Mutating a minibinder against the copper sensor CsoR

A phenylalanine sits on a helix near the C-terminal end of CsoR, a copper-sensing transcriptional repressor from Planctomycetota. This protein is our target, and the binder is a 70-residue helical miniprotein.

Target sequence: MRRQAIRTIATFSTTTAGGTHGVLQPMHSDDERKKLLNRLRRVTGQVDAVARMVEEDAECVDIVMQISAATGALSKVAQLLLTEHVKQCLHDAADNSNAADREAMLQDLIKLFEKYAQTK

Starting binder: DIDRIVDAFGDDPASSLARVVVFAGKFGVIDEEDAEEIYEILQAAKASKDPEERRRYVKEAVRSLLRALQ

Every structure and effect on binding here is a computational prediction, not a measurement. Each trial mutates the baseline, meaning the best binder so far. The starting binder has no reliable placement on CsoR, so its contacts are unknown.

Problem: Trial 1 puts A8I in the binder's first helix. Does this variant gain or lose predicted affinity compared with the baseline?

Solution: It loses predicted affinity. The bulkier isoleucine brings no dependable pose to explain why.

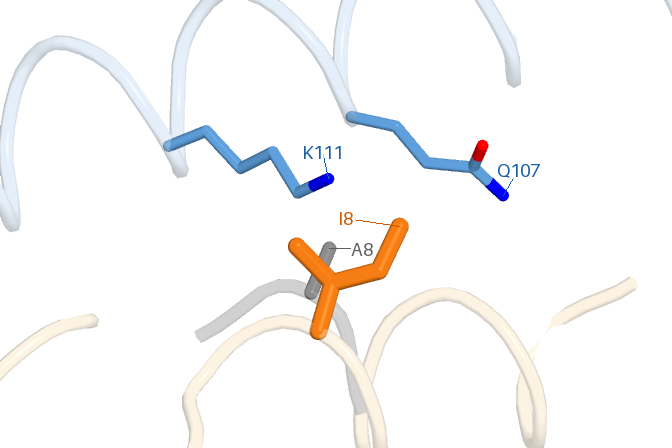
A8I near target Gln107 and Lys111, with the old binder overlaid on the new pose, the old side chain gray, the new orange and target residues blue. Throughout, dashed lines are the polar contacts of just the one model drawn; the text goes by what most predictions agree on, which may be fewer bonds.

Problem: Trial 2 pairs S16V in helix 2 with L69W in helix 4. What does that do to predicted affinity?

Solution: Reduces it. Despite the added nonpolar surface, the binder's placement stays uncertain.

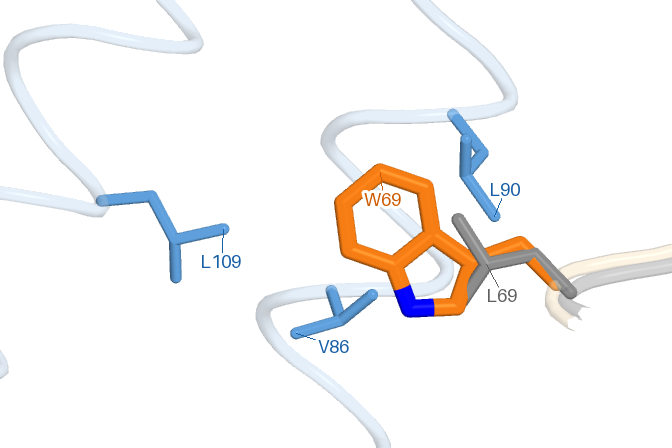
L69W with target Val86, Leu90 and Leu109, the old binder overlaid on the new pose.

Problem: If trial 3 swaps in F9Y in helix 1, plus R19Q and V20K in helix 2, does the binder hold on differently?

Solution: Yes, it is predicted to lose hold. Two hydrophobic side chains become more polar, which may contribute, but no trustworthy contacts emerge.

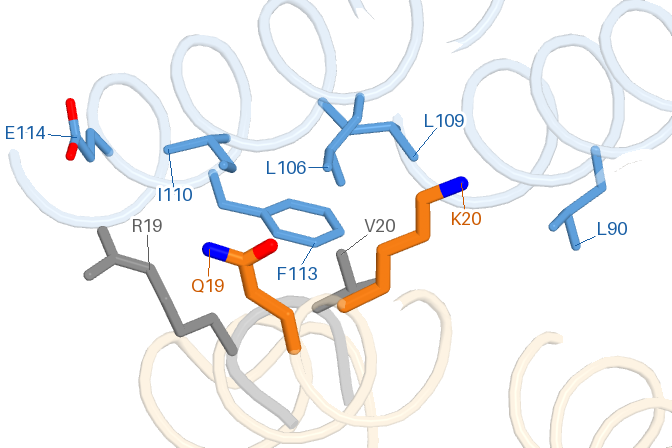
V20K and R19Q with target Leu109, Ile110, Phe113 and Glu114.

Problem: Does L69P, in helix 4, gain or lose affinity in trial 4?

Solution: It loses modelled affinity. The pose is unresolved, though proline lacks a backbone amide hydrogen and could fray the helix end.

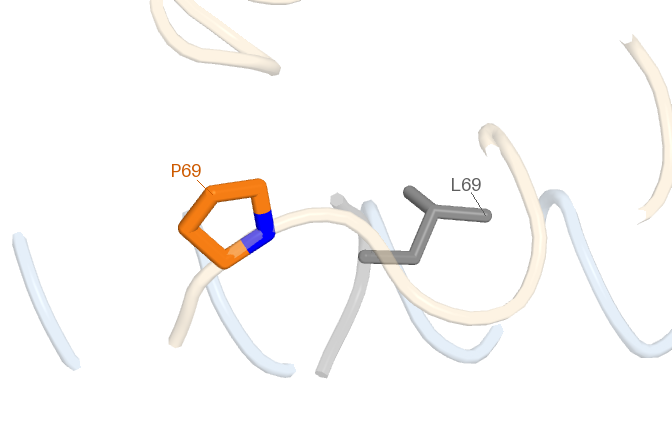
L69P, with the old binder overlaid on the new pose.

Problem: What do trial 5's A8E in helix 1 and L65D in helix 4 do to predicted affinity?

Solution: They reduce it. There is no reliable interface to inspect, but aspartate may be a poor substitute for a greasy, helix-friendly leucine.

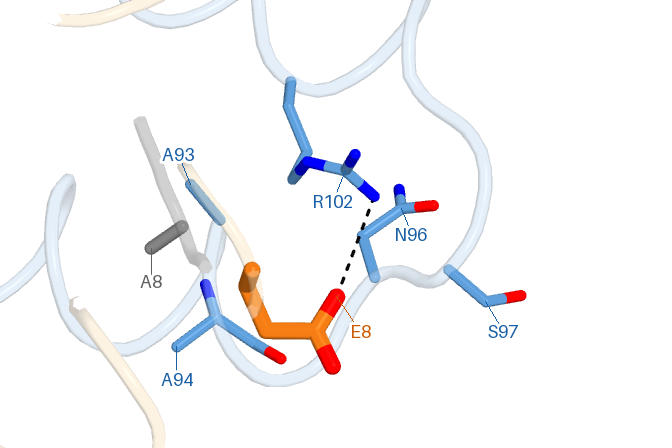
A8E with target Ala94, Asn96 and Arg102, the old binder overlaid on the new pose.

Problem: Trial 6 swaps in R4Y in helix 1 and R19E in helix 2. Does the grip change?

Solution: Yes, the computed grip weakens. Two arginines are gone, but without a settled pose the cause is unclear.

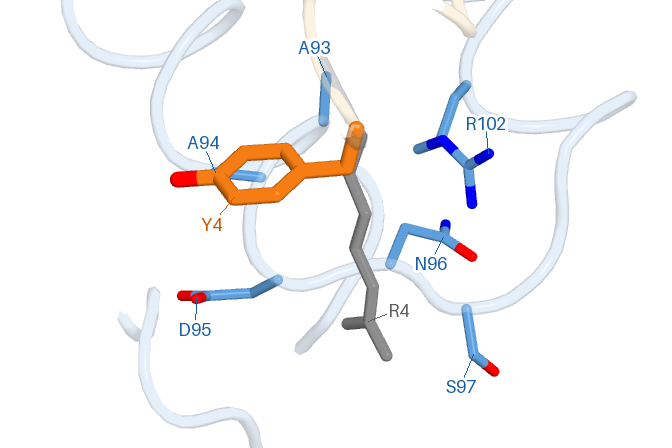
R4Y with target Ala94, Asp95, Asn96 and Arg102.

Problem: Trial 7 combines F23L and F27W in helix 2 with L69F in helix 4. Is affinity gained or lost?

Solution: Predicted affinity is lost. Reshuffling these hydrophobic shapes leaves the docking in doubt.

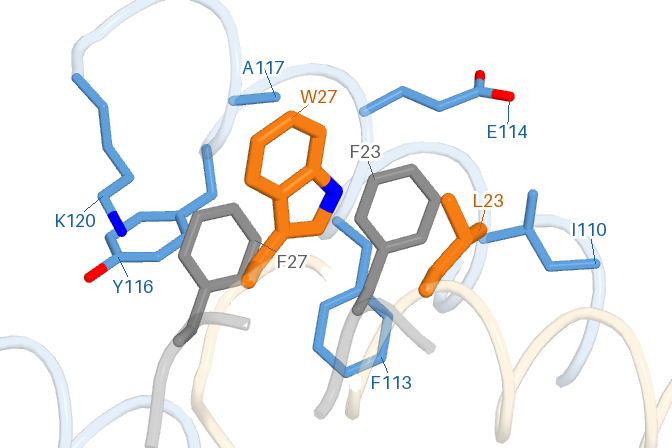
F27W and F23L with target Phe113, Tyr116 and Ala117.

Problem: What does F27K alone, in helix 2, do to predicted affinity in trial 8?

Solution: Lowers it. No firm contacts appear, but a flexible, charged lysine may suit this position less than an aromatic ring.

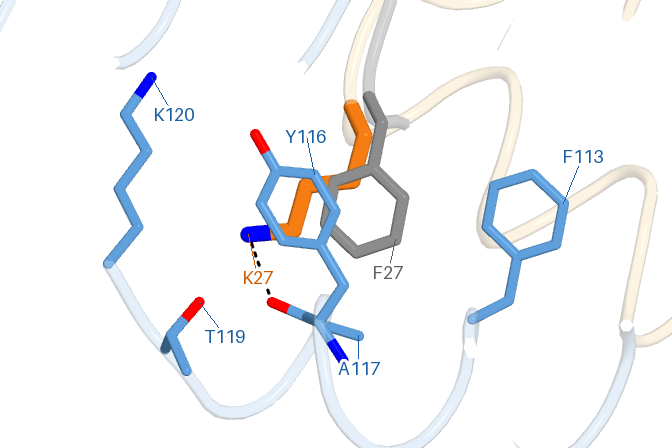
F27K with target Phe113, Tyr116 and Lys120.

Problem: If trial 9 reverses a charge in helix 1 with R4D, does the binder hold on differently?

Solution: Yes, its modelled hold slips. Arginine seems preferable here, though the uncertain pose cannot say why.

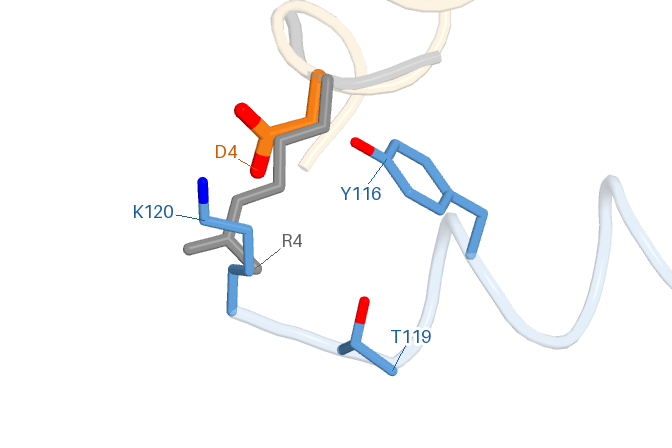
R4D with target Tyr116, Thr119 and Lys120, the old binder overlaid on the new pose.

Problem: Trial 10 makes S16T in helix 2 and A44R in helix 3. Does the variant gain or lose affinity?

Solution: It is expected to lose affinity, with no credible contacts to implicate either mutation.

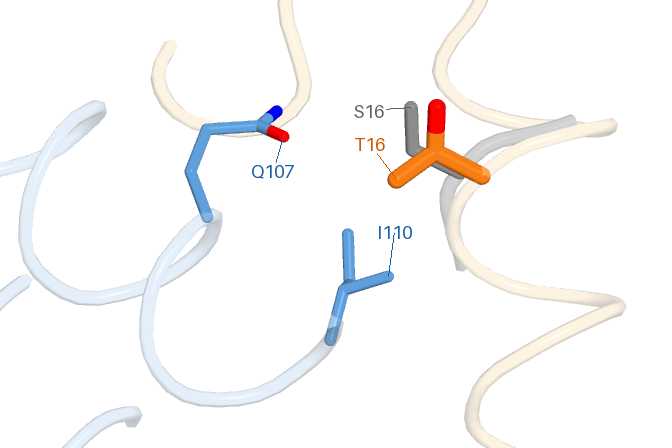
S16T with target Gln107 and Ile110.

Problem: What happens to predicted affinity with trial 11's F27L in helix 2 and L69D in helix 4?

Solution: It falls. The binder remains unplaced, and shedding nonpolar surface is one possible cause.

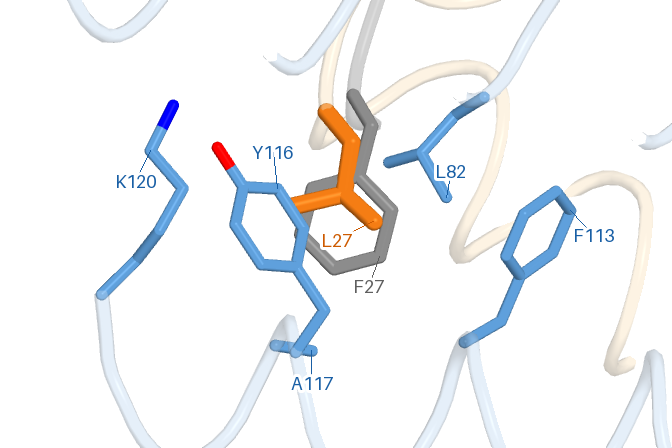
F27L with target Leu82, Phe113 and Tyr116.

Problem: If trial 12 swaps in V20L in helix 2 and L66M in helix 4, does the hold change?

Solution: Yes, the binder is predicted to hold on better, and both mutations enter the baseline. A reliable pose appears, with binder Leu20 nestled against target Leu109 and Phe113, while binder Met66 only grazes target Leu90. Leucine reaches farther than valine and favors helices, so it plausibly fits this hydrophobic patch better, although neither mutation is tested alone.

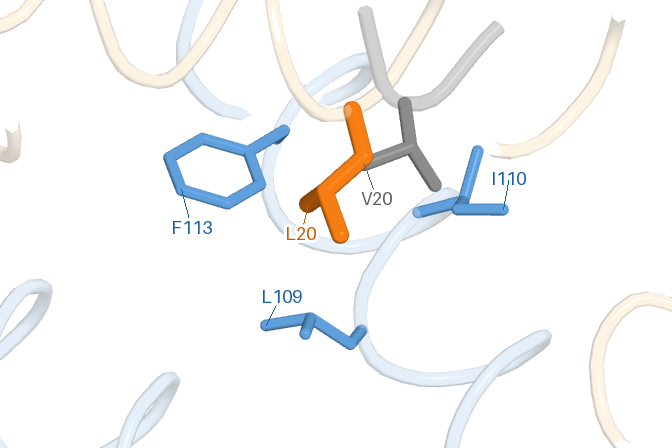
V20L with target Leu109, Ile110 and Phe113.

Problem: Trial 13 makes D1W and Q70H at the binder's ends and F9L in helix 1. Binder Asp1 brushes target Ala94, binder Phe9 rests on target Leu106, and binder Gln70 has no consistent partner. Is affinity gained or lost?

Solution: Predicted affinity drops sharply, and the pose becomes unreliable. Losing the ring against target Leu106 could be responsible, but so could the terminal mutations.

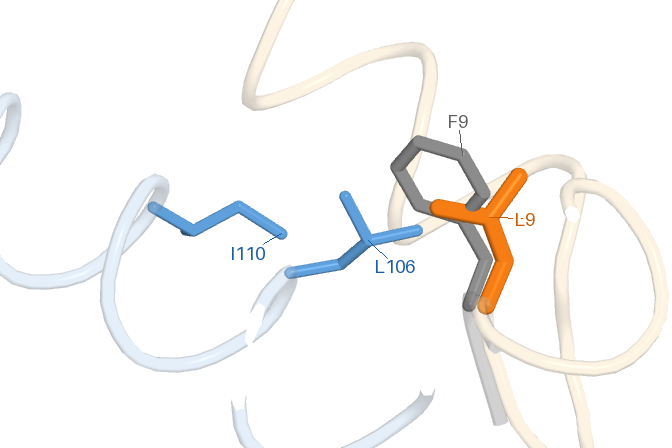
F9L with target Leu106 and Ile110.

Problem: Trial 14 puts M66A and L69I in helix 4. Binder Met66 grazes target Leu90, while binder Leu69 lies against target Val86 and Lys87, with a backbone hydrogen bond to the latter. What does the pair do to predicted affinity?

Solution: Reduces it, and the placement turns doubtful. Shortening one side chain and branching the other nearer the backbone may spoil this helix's fit.

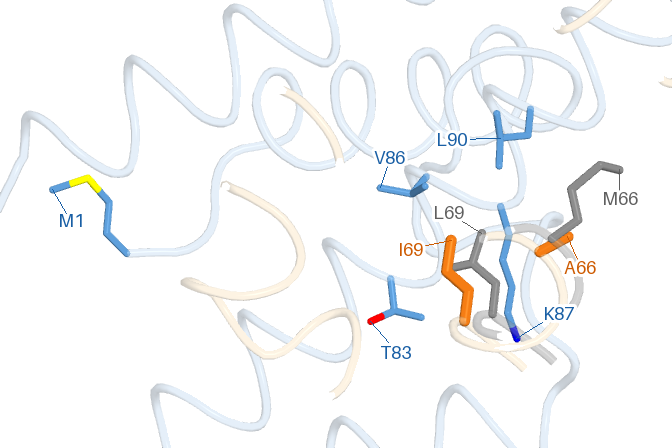
L69I and M66A with target Val86, Lys87 and Leu90.

Problem: In helix 1, binder Ala8 sits against target Arg102 and Leu106. If trial 15 swaps in A8G, does the binder hold on differently?

Solution: Yes, its predicted hold improves, and A8G joins the baseline. Glycine only skims target Arg102, Glu103, Leu106 and Gln107, but binder Ile5 now meets target Leu90. Two hydrogen bonds disappear, from binder Arg4 to the backbone of target Asp95 and from binder Leu69's backbone to target Lys87. Glycine usually costs helix stability, but removing the methyl group may let this helix settle more favorably.

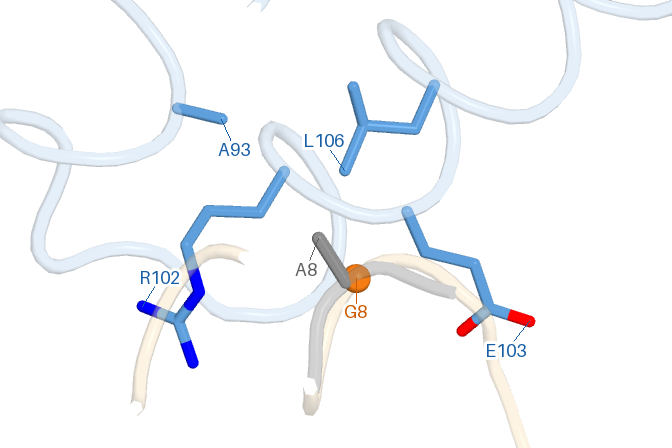
A8G with target Ala93, Arg102, Glu103 and Leu106.

Problem: Trial 16 makes D1S at the binder's N-terminus, where aspartate lightly touches target Ala94. Does it gain or lose affinity?

Solution: It gains predicted affinity and becomes the baseline. Binder Ser1 forms a backbone-to-backbone hydrogen bond with target Ala94. The side chain's role is probably indirect, with a smaller, neutral residue letting the main chains approach.

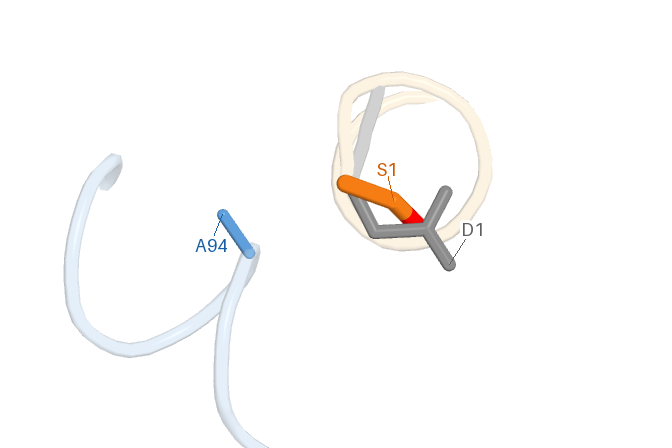
D1S with target Ala94.

Problem: Trial 17 changes helix 2 with S16N, F23L and A24M. Binder Ser16 skims target Gln107 and Ile110, binder Phe23 covers target Phe113, Glu114 and Ala117, and binder Ala24 makes no lasting target contact. What does this do to predicted affinity?

Solution: Raises it, and all three are kept. Binder Asn16 and Leu20 now press against target Ile110, binder Leu23 retains target Phe113 and Glu114, and binder Met24 reaches target Val86 and Phe113. The long, flexible methionine may fill a gap between two target helices, but the credit belongs to the set.

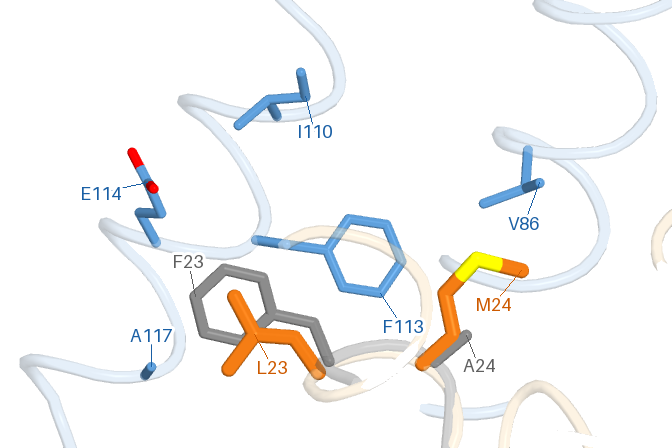
F23L and A24M with target Val86, Ile110, Phe113 and Glu114.

Problem: Trial 18 swaps in S1L, F27L and V29L. Binder Ser1 has its backbone bond to target Ala94. Binder Phe27, in helix 2, contacts target Phe113, Tyr116 and Ala117, and binder Val29, in the following loop, contacts target Leu82, Thr83 and Phe113. Does the hold change?

Solution: Yes, the predicted hold is far weaker. Binder Leu1 trades the bond for contact with target His91. Binder Leu27 keeps the ring's partners and adds a backbone hydrogen bond to target Gln79, while binder Leu29 exchanges target Thr83 for Gln79. Helix 2 gains contacts with target Leu106 and Ile110, but binder Arg4 loses its packing against target Asn96 and Ser97 and its backbone bond to target Arg102. The new contacts apparently cannot offset a loosened N-terminal end or the missing ring.

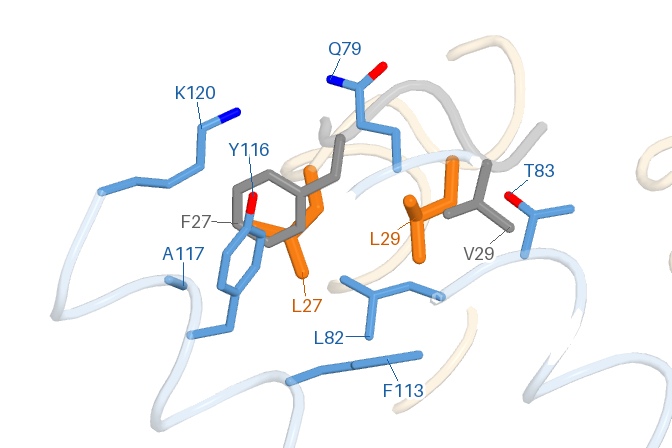
F27L and V29L with target Gln79, Leu82, Phe113 and Tyr116.

Problem: Trial 19 makes G8L in helix 1, with L20V and L23D in helix 2. Binder Gly8 skims target Arg102, Glu103, Leu106 and Gln107. Binder Leu20 meets target Leu109, Ile110 and Phe113, and binder Leu23 meets target Phe113 and Glu114. What happens to predicted affinity?

Solution: It falls steeply, and no dependable pose remains. Leucine may crowd position 8, valine may fall short of the hydrophobic patch, and aspartate may repel target Glu114. This trial cannot separate those effects.

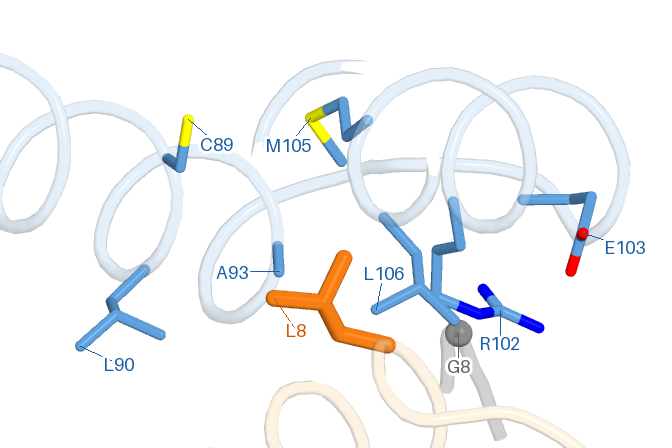
G8L with target Leu90, Ala93, Arg102 and Leu106.

The best design is the one from trial 17, carrying D1S, A8G, S16N, V20L, F23L, A24M and L66M. Its interface is confidently modelled, and it is predicted to bind far better than the start.

Final binder: SIDRIVDGFGDDPASNLARLVVLMGKFGVIDEEDAEEIYEILQAAKASKDPEERRRYVKEAVRSLMRALQ

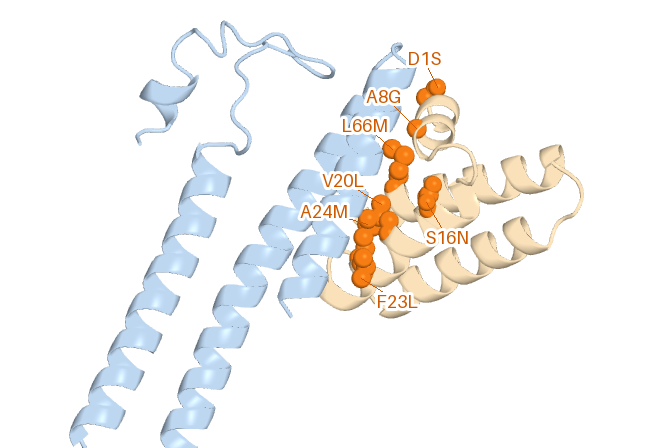
The final complex, with the target pale blue, the binder pale orange and side chains that differ from the start as orange spheres.

The predictions favor a hydrophobic collar around target Phe113, built from binder Leu20, Leu23, Met24, Phe27 and Val29. Binder Phe9 and Asn16 extend the packing over target Ile110, binder Ile5 and Leu65 cover target Leu90, and binder Leu69 rests on target Val86 and Lys87.

At the edges, they favor polar contacts. Binder Ser1 and Arg4 hydrogen-bond to the backbone of target Ala94, binder Arg19 forms a salt bridge with target Glu114, and binder Gly28's backbone bonds to target Gln79. Position 8 fares best with glycine, the smallest residue.

Single mutations of the starting binder argue against isoleucine at 8, aspartate at 4, lysine at 27 and proline at 69. Combined mutations suggest, less firmly, keeping the binder's rings at 9 and 27, avoiding bulk at 1, and keeping charge away from positions 20, 23, 65 and 69.